Designing a minibinder against a Spirochaetaceae coiled-coil protein

The target is a coiled coil domain-containing protein from Spirochaetaceae, or possibly one domain of it. The binding site is mostly helical and mixes nonpolar side chains with charged and polar ones.

Target sequence: MATREEFIQKLKTKLDDWNANIDELEAQLHKVEEGSREKLQTQIQELKKKRDEARSDLHRVQSASAEAFEDMRDGLELAWDSVSEAFRSALHRFLD

The starting design, a 63-residue minibinder, meets it with two helices: MSSSSSSSDIDDAIIDIIDDFLEMIEAFESSGISSIVISFAILFAFDPLSDALRRLLRRRARS

Computed backbone of the complex, before any changes:
């Protein structure tokens, strides 16, 4: 059973992985075919935007009261089945 | 692994995977779930995307 602190630390680790992948994508941009480079640059900016939103939400969780944190966790648990099904459908394309 | 690994094919695969991930996020955002719950879900969803991107980027770097 993960504590609140363990859960938050796991989220921070995942955010760090996101940052590392964005950095690698940017480092590889010059190797991308010219026709695709602009599209990838746009996608990188969208990933950065979503990363910034997730970082902001993580900070809100870190400063939340115990009651607010429990509400957030309960909401995730209620939504997770729907998220998991959509995610598994997309994952088959990623992992193959 | 597949021998159809031209630079163009790898670039297309990277773009498609990122596009699918971003579409998944937009679907979450339109579902009526709170933004904080969405942020947590996509952070967990990023693990398999990260693995796939890392594999493709290593193949790209070899070329």
């Amino acid at each position: 059973m993960a504590t609140r602190e363990e859960f938050i630390q796991k989220l921070k680790t995942k955010l760090d992985d996101w940052n590392a992948n964005i950095d690698e994508l940017e480092a590889q941009l010059h190797k991308v075919e010219e026709g695709s480079r602009e599209k990838l640059q746009t996608q990188i900016q969208e990933l950065k935007k979503k990363r910034d939103e997730a970082r902001s939400d993580l900070h809100r969780v870190q400063s939340a009261s115990a009651e607010a944190f429990e509400d957030m966790r309960d909401g995730l648990e209620l939504a997770w089945d729907s998220v998991s099904e959509a995610f598994r459908s997309a994952l088959h394309r990623f992992l193959d | 692994m597949s021998s159809s690994s031209s630079s163009s094919d790898i670039d297309d695969a990277i773009i498609d995977i990122i596009d699918d991930f971003l579409e998944m996020i937009e679907a979450f955002e339109s579902s009526g779930i709170s933004s904080i719950v969405i942020s947590f879900a996509i952070l967990f969803a990023f693990d398999p995307l990260s693995d796939a991107l890392r594999r493709l980027l290593r193949r790209r770097a070899r070329s």

Every structure and outcome here is a computed view of the interface, with no laboratory measurement behind it. Each mutant is built on the current lead, initially the starting design, and compared with it. Substitutions always refer to the binder.

1. What happens with L22→Q and I25→D in the first helix, where L22 rests against the target's Q43 and E46, and I25 against its K50? The pair is predicted to be severely damaging, and the lead stands. No reliable binding arrangement emerges. Losing two neighboring nonpolar side chains probably undermines packing, even though aspartate could in principle pair with lysine.

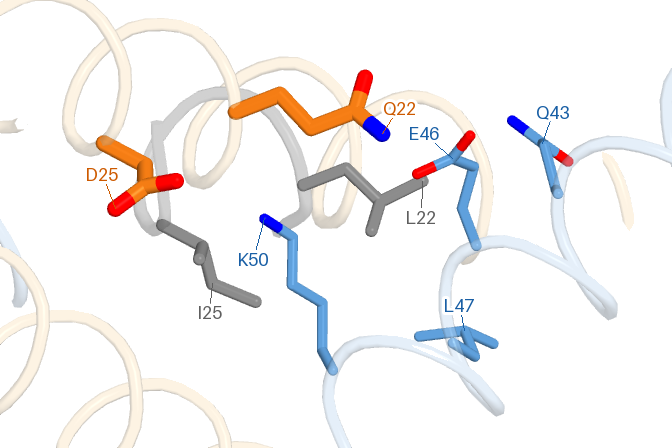
L22→Q and I25→D overlaid on the earlier pose near target Q43, E46, L47 and K50, with old side chains gray, new ones orange and target residues blue. Here and below, any dashes link polar atoms that lie close in one sampled model; only those that persist from model to model count as bonds in the text.

2. How about D11→Y with L22→A? D11 touches the target's V32 and hydrogen-bonds to its E33 backbone, while L22 meets target Q43 and E46. This mutant is expected to reduce affinity sharply and is dropped. Its placement is uncertain. Shrinking residue 22 may leave a gap, but the bulky tyrosine could also be responsible.

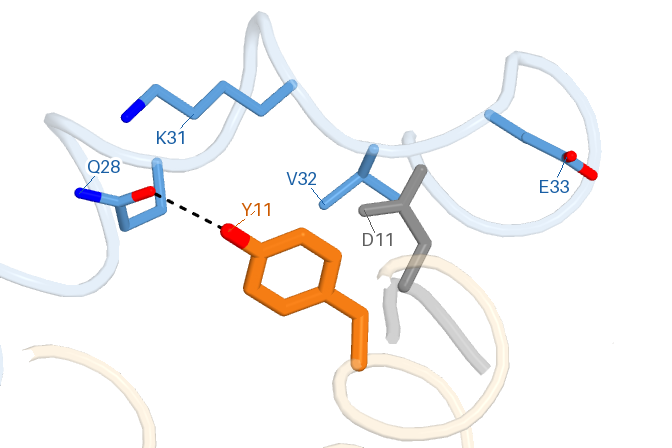
D11→Y beside target Q28, K31, V32 and E33.

3. What does L57→K do in the second helix, where leucine lies against the target's E24, L25 and Q28? It is predicted to be tolerated, without displacing the lead. Lysine forms a salt bridge with E24 but leaves L25 and Q28, so the charge pairing plausibly just offsets lost packing.

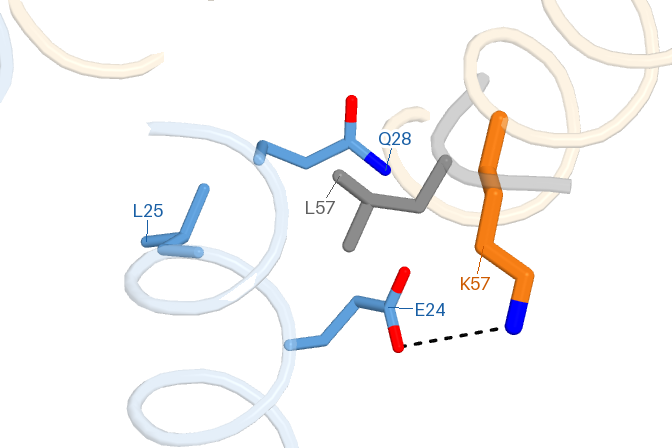
L57→K with target E24, L25 and Q28.

4. Next come I25→V and R60→H. I25 contacts the target's K50, and binder R60 lies along target K31, hydrogen-bonding to its backbone. What follows? Expected affinity hardly moves, and the lead stays. Valine still reaches K50, and histidine touches K31 without the hydrogen bond, which suggests that bond is dispensable.

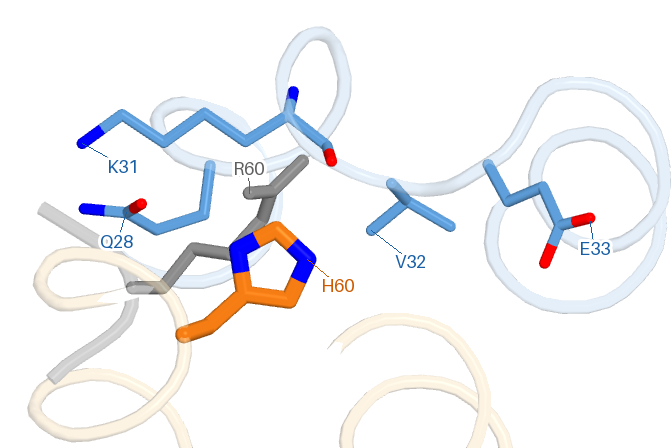
R60→H near target Q28, K31, V32 and E33.

5. I17 leans on the target's F94, so what comes of I17→F? The substitution is predicted to be neutral and is not kept. The ring touches both L91 and F94 on the target, a chemically suitable patch, but the contacts do not explain why this brings no gain.

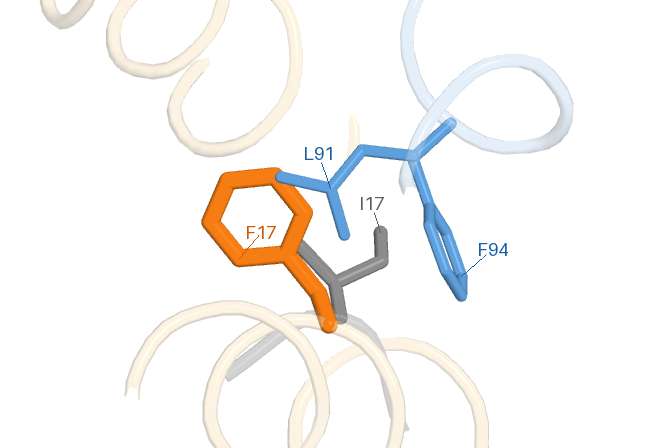
I17→F beside target L91 and F94.

6. How do E29→W and S35→L fare? E29 forms a salt bridge with the target's K50 while sitting near its like-charged E53, and S35 grazes target D57 and R60. Together they are expected to reduce affinity, and both are discarded. Tryptophan settles against E53, and leucine only brushes D57. Trading a salt bridge for nonpolar bulk on a charged surface is a likely cost.

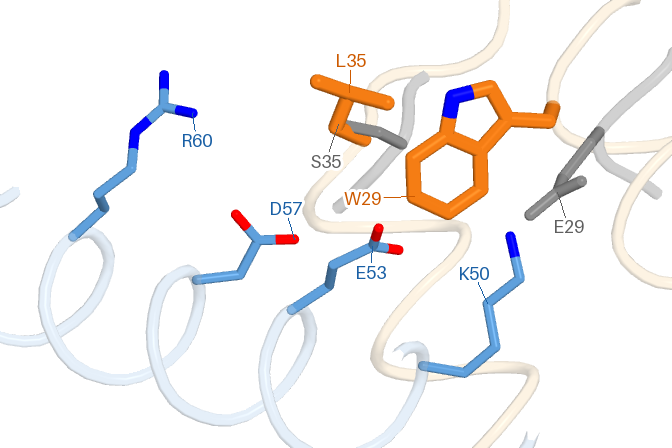
E29→W and S35→L with target K50, E53, D57 and R60.

7. Suppose L22→E, beside the target's Q43 and E46, accompanies L43→E, where leucine nestles among target L11, K14, L15, W18 and A54. What then? The prediction is heavily damaging, leaving the lead unchanged. No dependable complex is modelled. One glutamate would enter a largely nonpolar pocket and the other would approach the negative E46, and either could be costly.

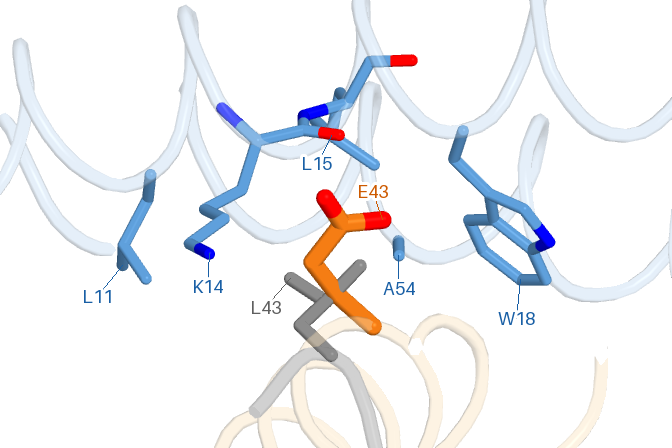
L43→E amid target L11, K14, L15, W18 and A54.

8. What about D19→S and F28→S? D19 skims the target's K39 and Q43, and F28 rests on its V83. Both together are predicted to be tolerated, though neither is adopted. S19 hydrogen-bonds to Q43, while S28 hardly reaches V83. The ring at 28 seems unnecessary, unless the new bond masks its loss.

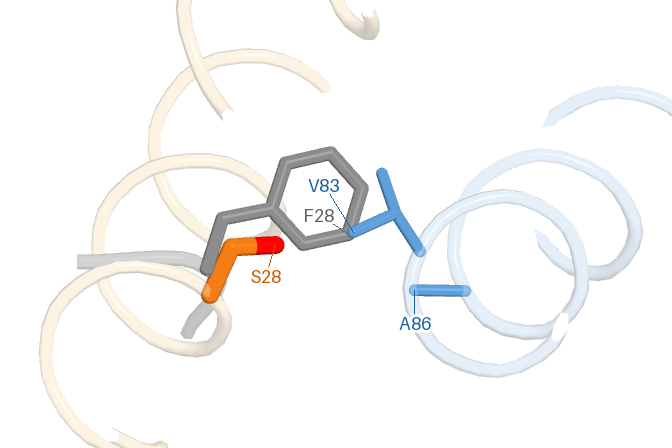
F28→S near target V83 and A86.

9. How does the binder respond to D11→N and F28→E, given that D11 meets the target's V32 and E33 backbone and F28 its V83? No real change in affinity is expected, so the lead holds. N11 keeps V32 but loses the hydrogen bond, and E28 only grazes V83 and A86. Neither that bond nor the ring appears essential.

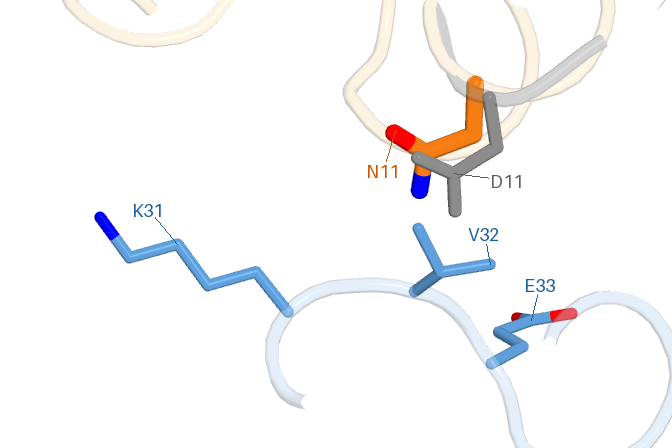
D11→N beside target K31, V32 and E33.

10. F28 sits on the target's V83, and F46 on its W18 and N21. What results from F28→L with F46→M? The pair is predicted to be advantageous and becomes the current lead. L28 reaches target F87 as well as V83, while M46 keeps only W18. Slimmer nonpolar side chains may fit more comfortably, though the credit cannot be divided.

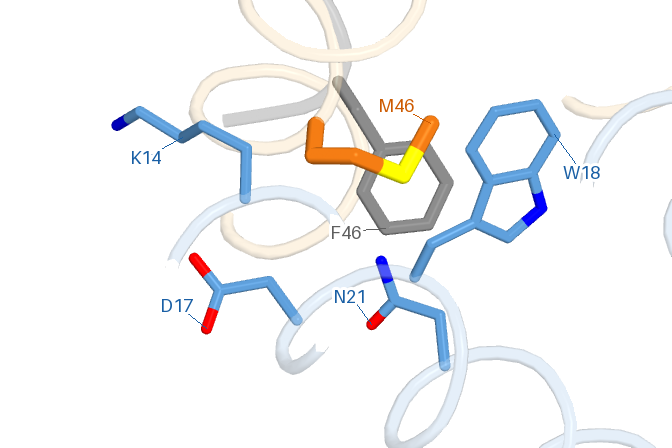
F46→M with target K14, D17, W18 and N21.

11. S50 hydrogen-bonds to the target's N21, and L53 touches its N21 and L25. What do S50→T and L53→E bring? They are predicted to be tolerated, and the lead is retained. Both new residues hydrogen-bond to N21, and E53 still touches L25. This partly polar surface seems to accept either kind of contact.

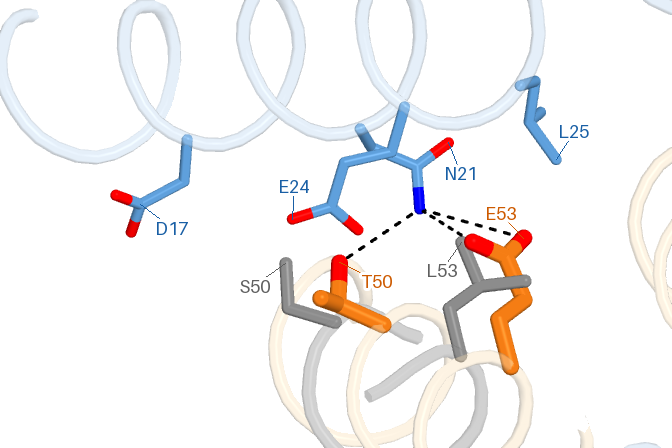
L53→E and S50→T near target D17, N21, E24 and L25.

12. What if I25→L is joined by L43→Q? I25 now touches the target's K50 and F87, and L43 fills the pocket of target L11, K14, L15, W18 and A54. A steep reduction in affinity is expected, and the mutant is set aside. Binder L25 keeps only K50, and the new glutamine only L15. Poor filling of the pocket by a polar side chain is the likelier cause, consistent with the glutamate mutant, though neither was tested alone.

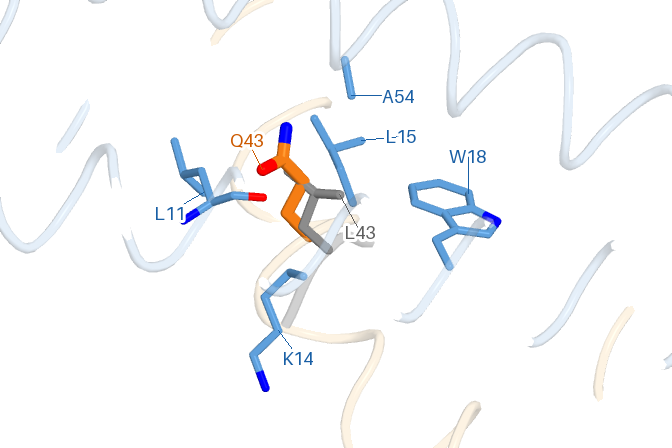
L43→Q among target L11, K14, L15, W18 and A54.

13. Where do L49→E and L57→I take the design? L49 has slight contact with the target's L91, and L57 lies on its E24 and Q28. The combination is predicted to be damaging and goes no further. E49 presses against L91, while I57 meets target N21, E24 and L25 and makes a backbone hydrogen bond with Q28. A charge against leucine may be unfavorable, or the branched isoleucine may shift the helix.

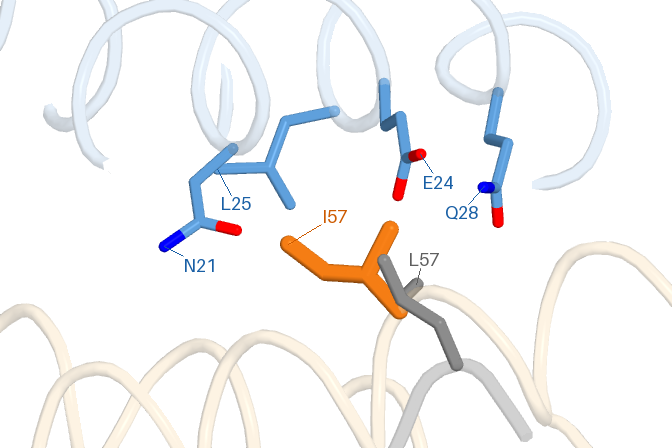
L57→I near target N21, E24, L25 and Q28, with the old binder overlaid on the new pose.

14. I33, in the connecting loop, just reaches the target's V83, and I42 contacts its W18. How do I33→Y and I42→A turn out? They are expected to enhance affinity, and both enter the current lead. Y33 lies on target A79 and V83, and A42 touches W18 and F87. Tyrosine may cover more nonpolar surface while alanine lets the helix sit closer, but their effects are not separated.

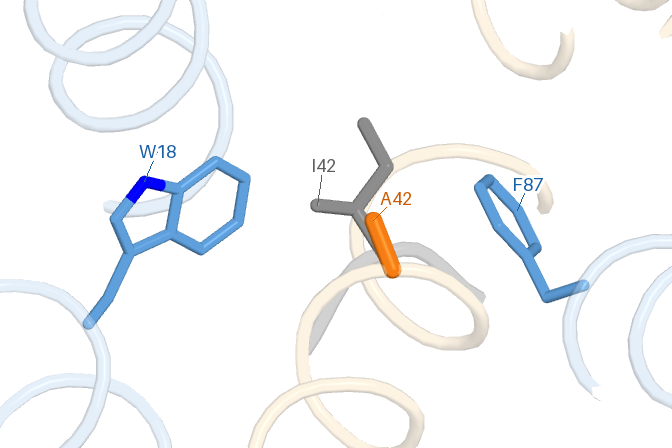
I42→A with target W18 and F87.

15. In the current lead, L22 rests on the target's E46 and L47. What does L22→F do alone? It is predicted to be advantageous and is carried forward. Phenylalanine keeps the same partners, probably covering them more fully, while binder A13 and I17 gain contacts with target F94 and L91. A preference for nonpolar bulk also fits the mutants containing glutamine, alanine or glutamate here.

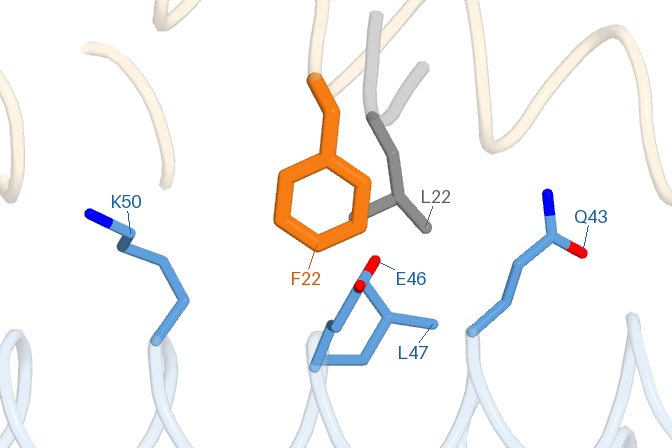
L22→F beside target Q43, E46, L47 and K50.

16. A52 touches the target's L91 and L95, and L57 its E24 and Q28. What is the effect of A52→T with L57→F? The pair is predicted to be tolerated, with no change of lead. Both keep their partners, so the added bulk apparently finds nothing more to grip.

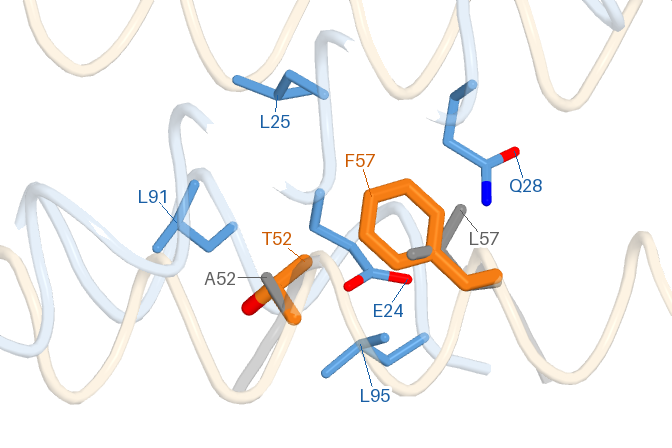
L57→F and A52→T with target E24, L25, Q28, L91 and L95.

The best design is mutant 15, carrying L22→F, F28→L, I33→Y, I42→A and F46→M. Its interface is modelled with confidence, and its expected affinity is far above that of the starting design.

Final sequence: MSSSSSSSDIDDAIIDIIDDFFEMIEALESSGYSSIVISFAALFAMDPLSDALRRLLRRRARS

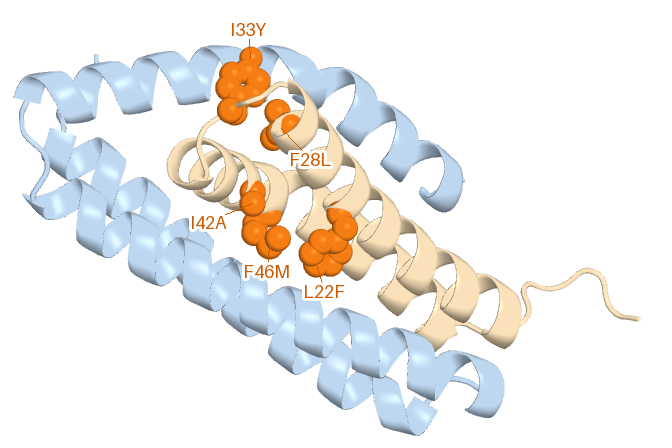
The final complex, with the target pale blue, the binder pale orange and side chains that differ from the start as orange spheres.

For this target, the predictions favor a nonpolar core. Binder L43 fills the pocket around target L11, L15 and W18, flanked by F40 and F44, which were never varied. A large nonpolar residue at binder position 22, best phenylalanine among those tried, covers target E46 and L47. Also favored, though only as pairs, are leucine at 28 with methionine at 46, and tyrosine at 33 with alanine at 42. In the final model, L28 and Y33 lie along the target's L78 to V83 stretch, while A42 and M46 meet its W18.

Binder positions 11, 17, 19, 50, 53 and 60 appear more forgiving, and 57 accepts lysine or phenylalanine. The predictions argue against polar residues at 43 and small or polar ones at 22. More tentatively, they discourage aspartate at 25, glutamate at 49 paired with isoleucine at 57, and giving up binder E29's salt bridge to target K50 for nonpolar bulk.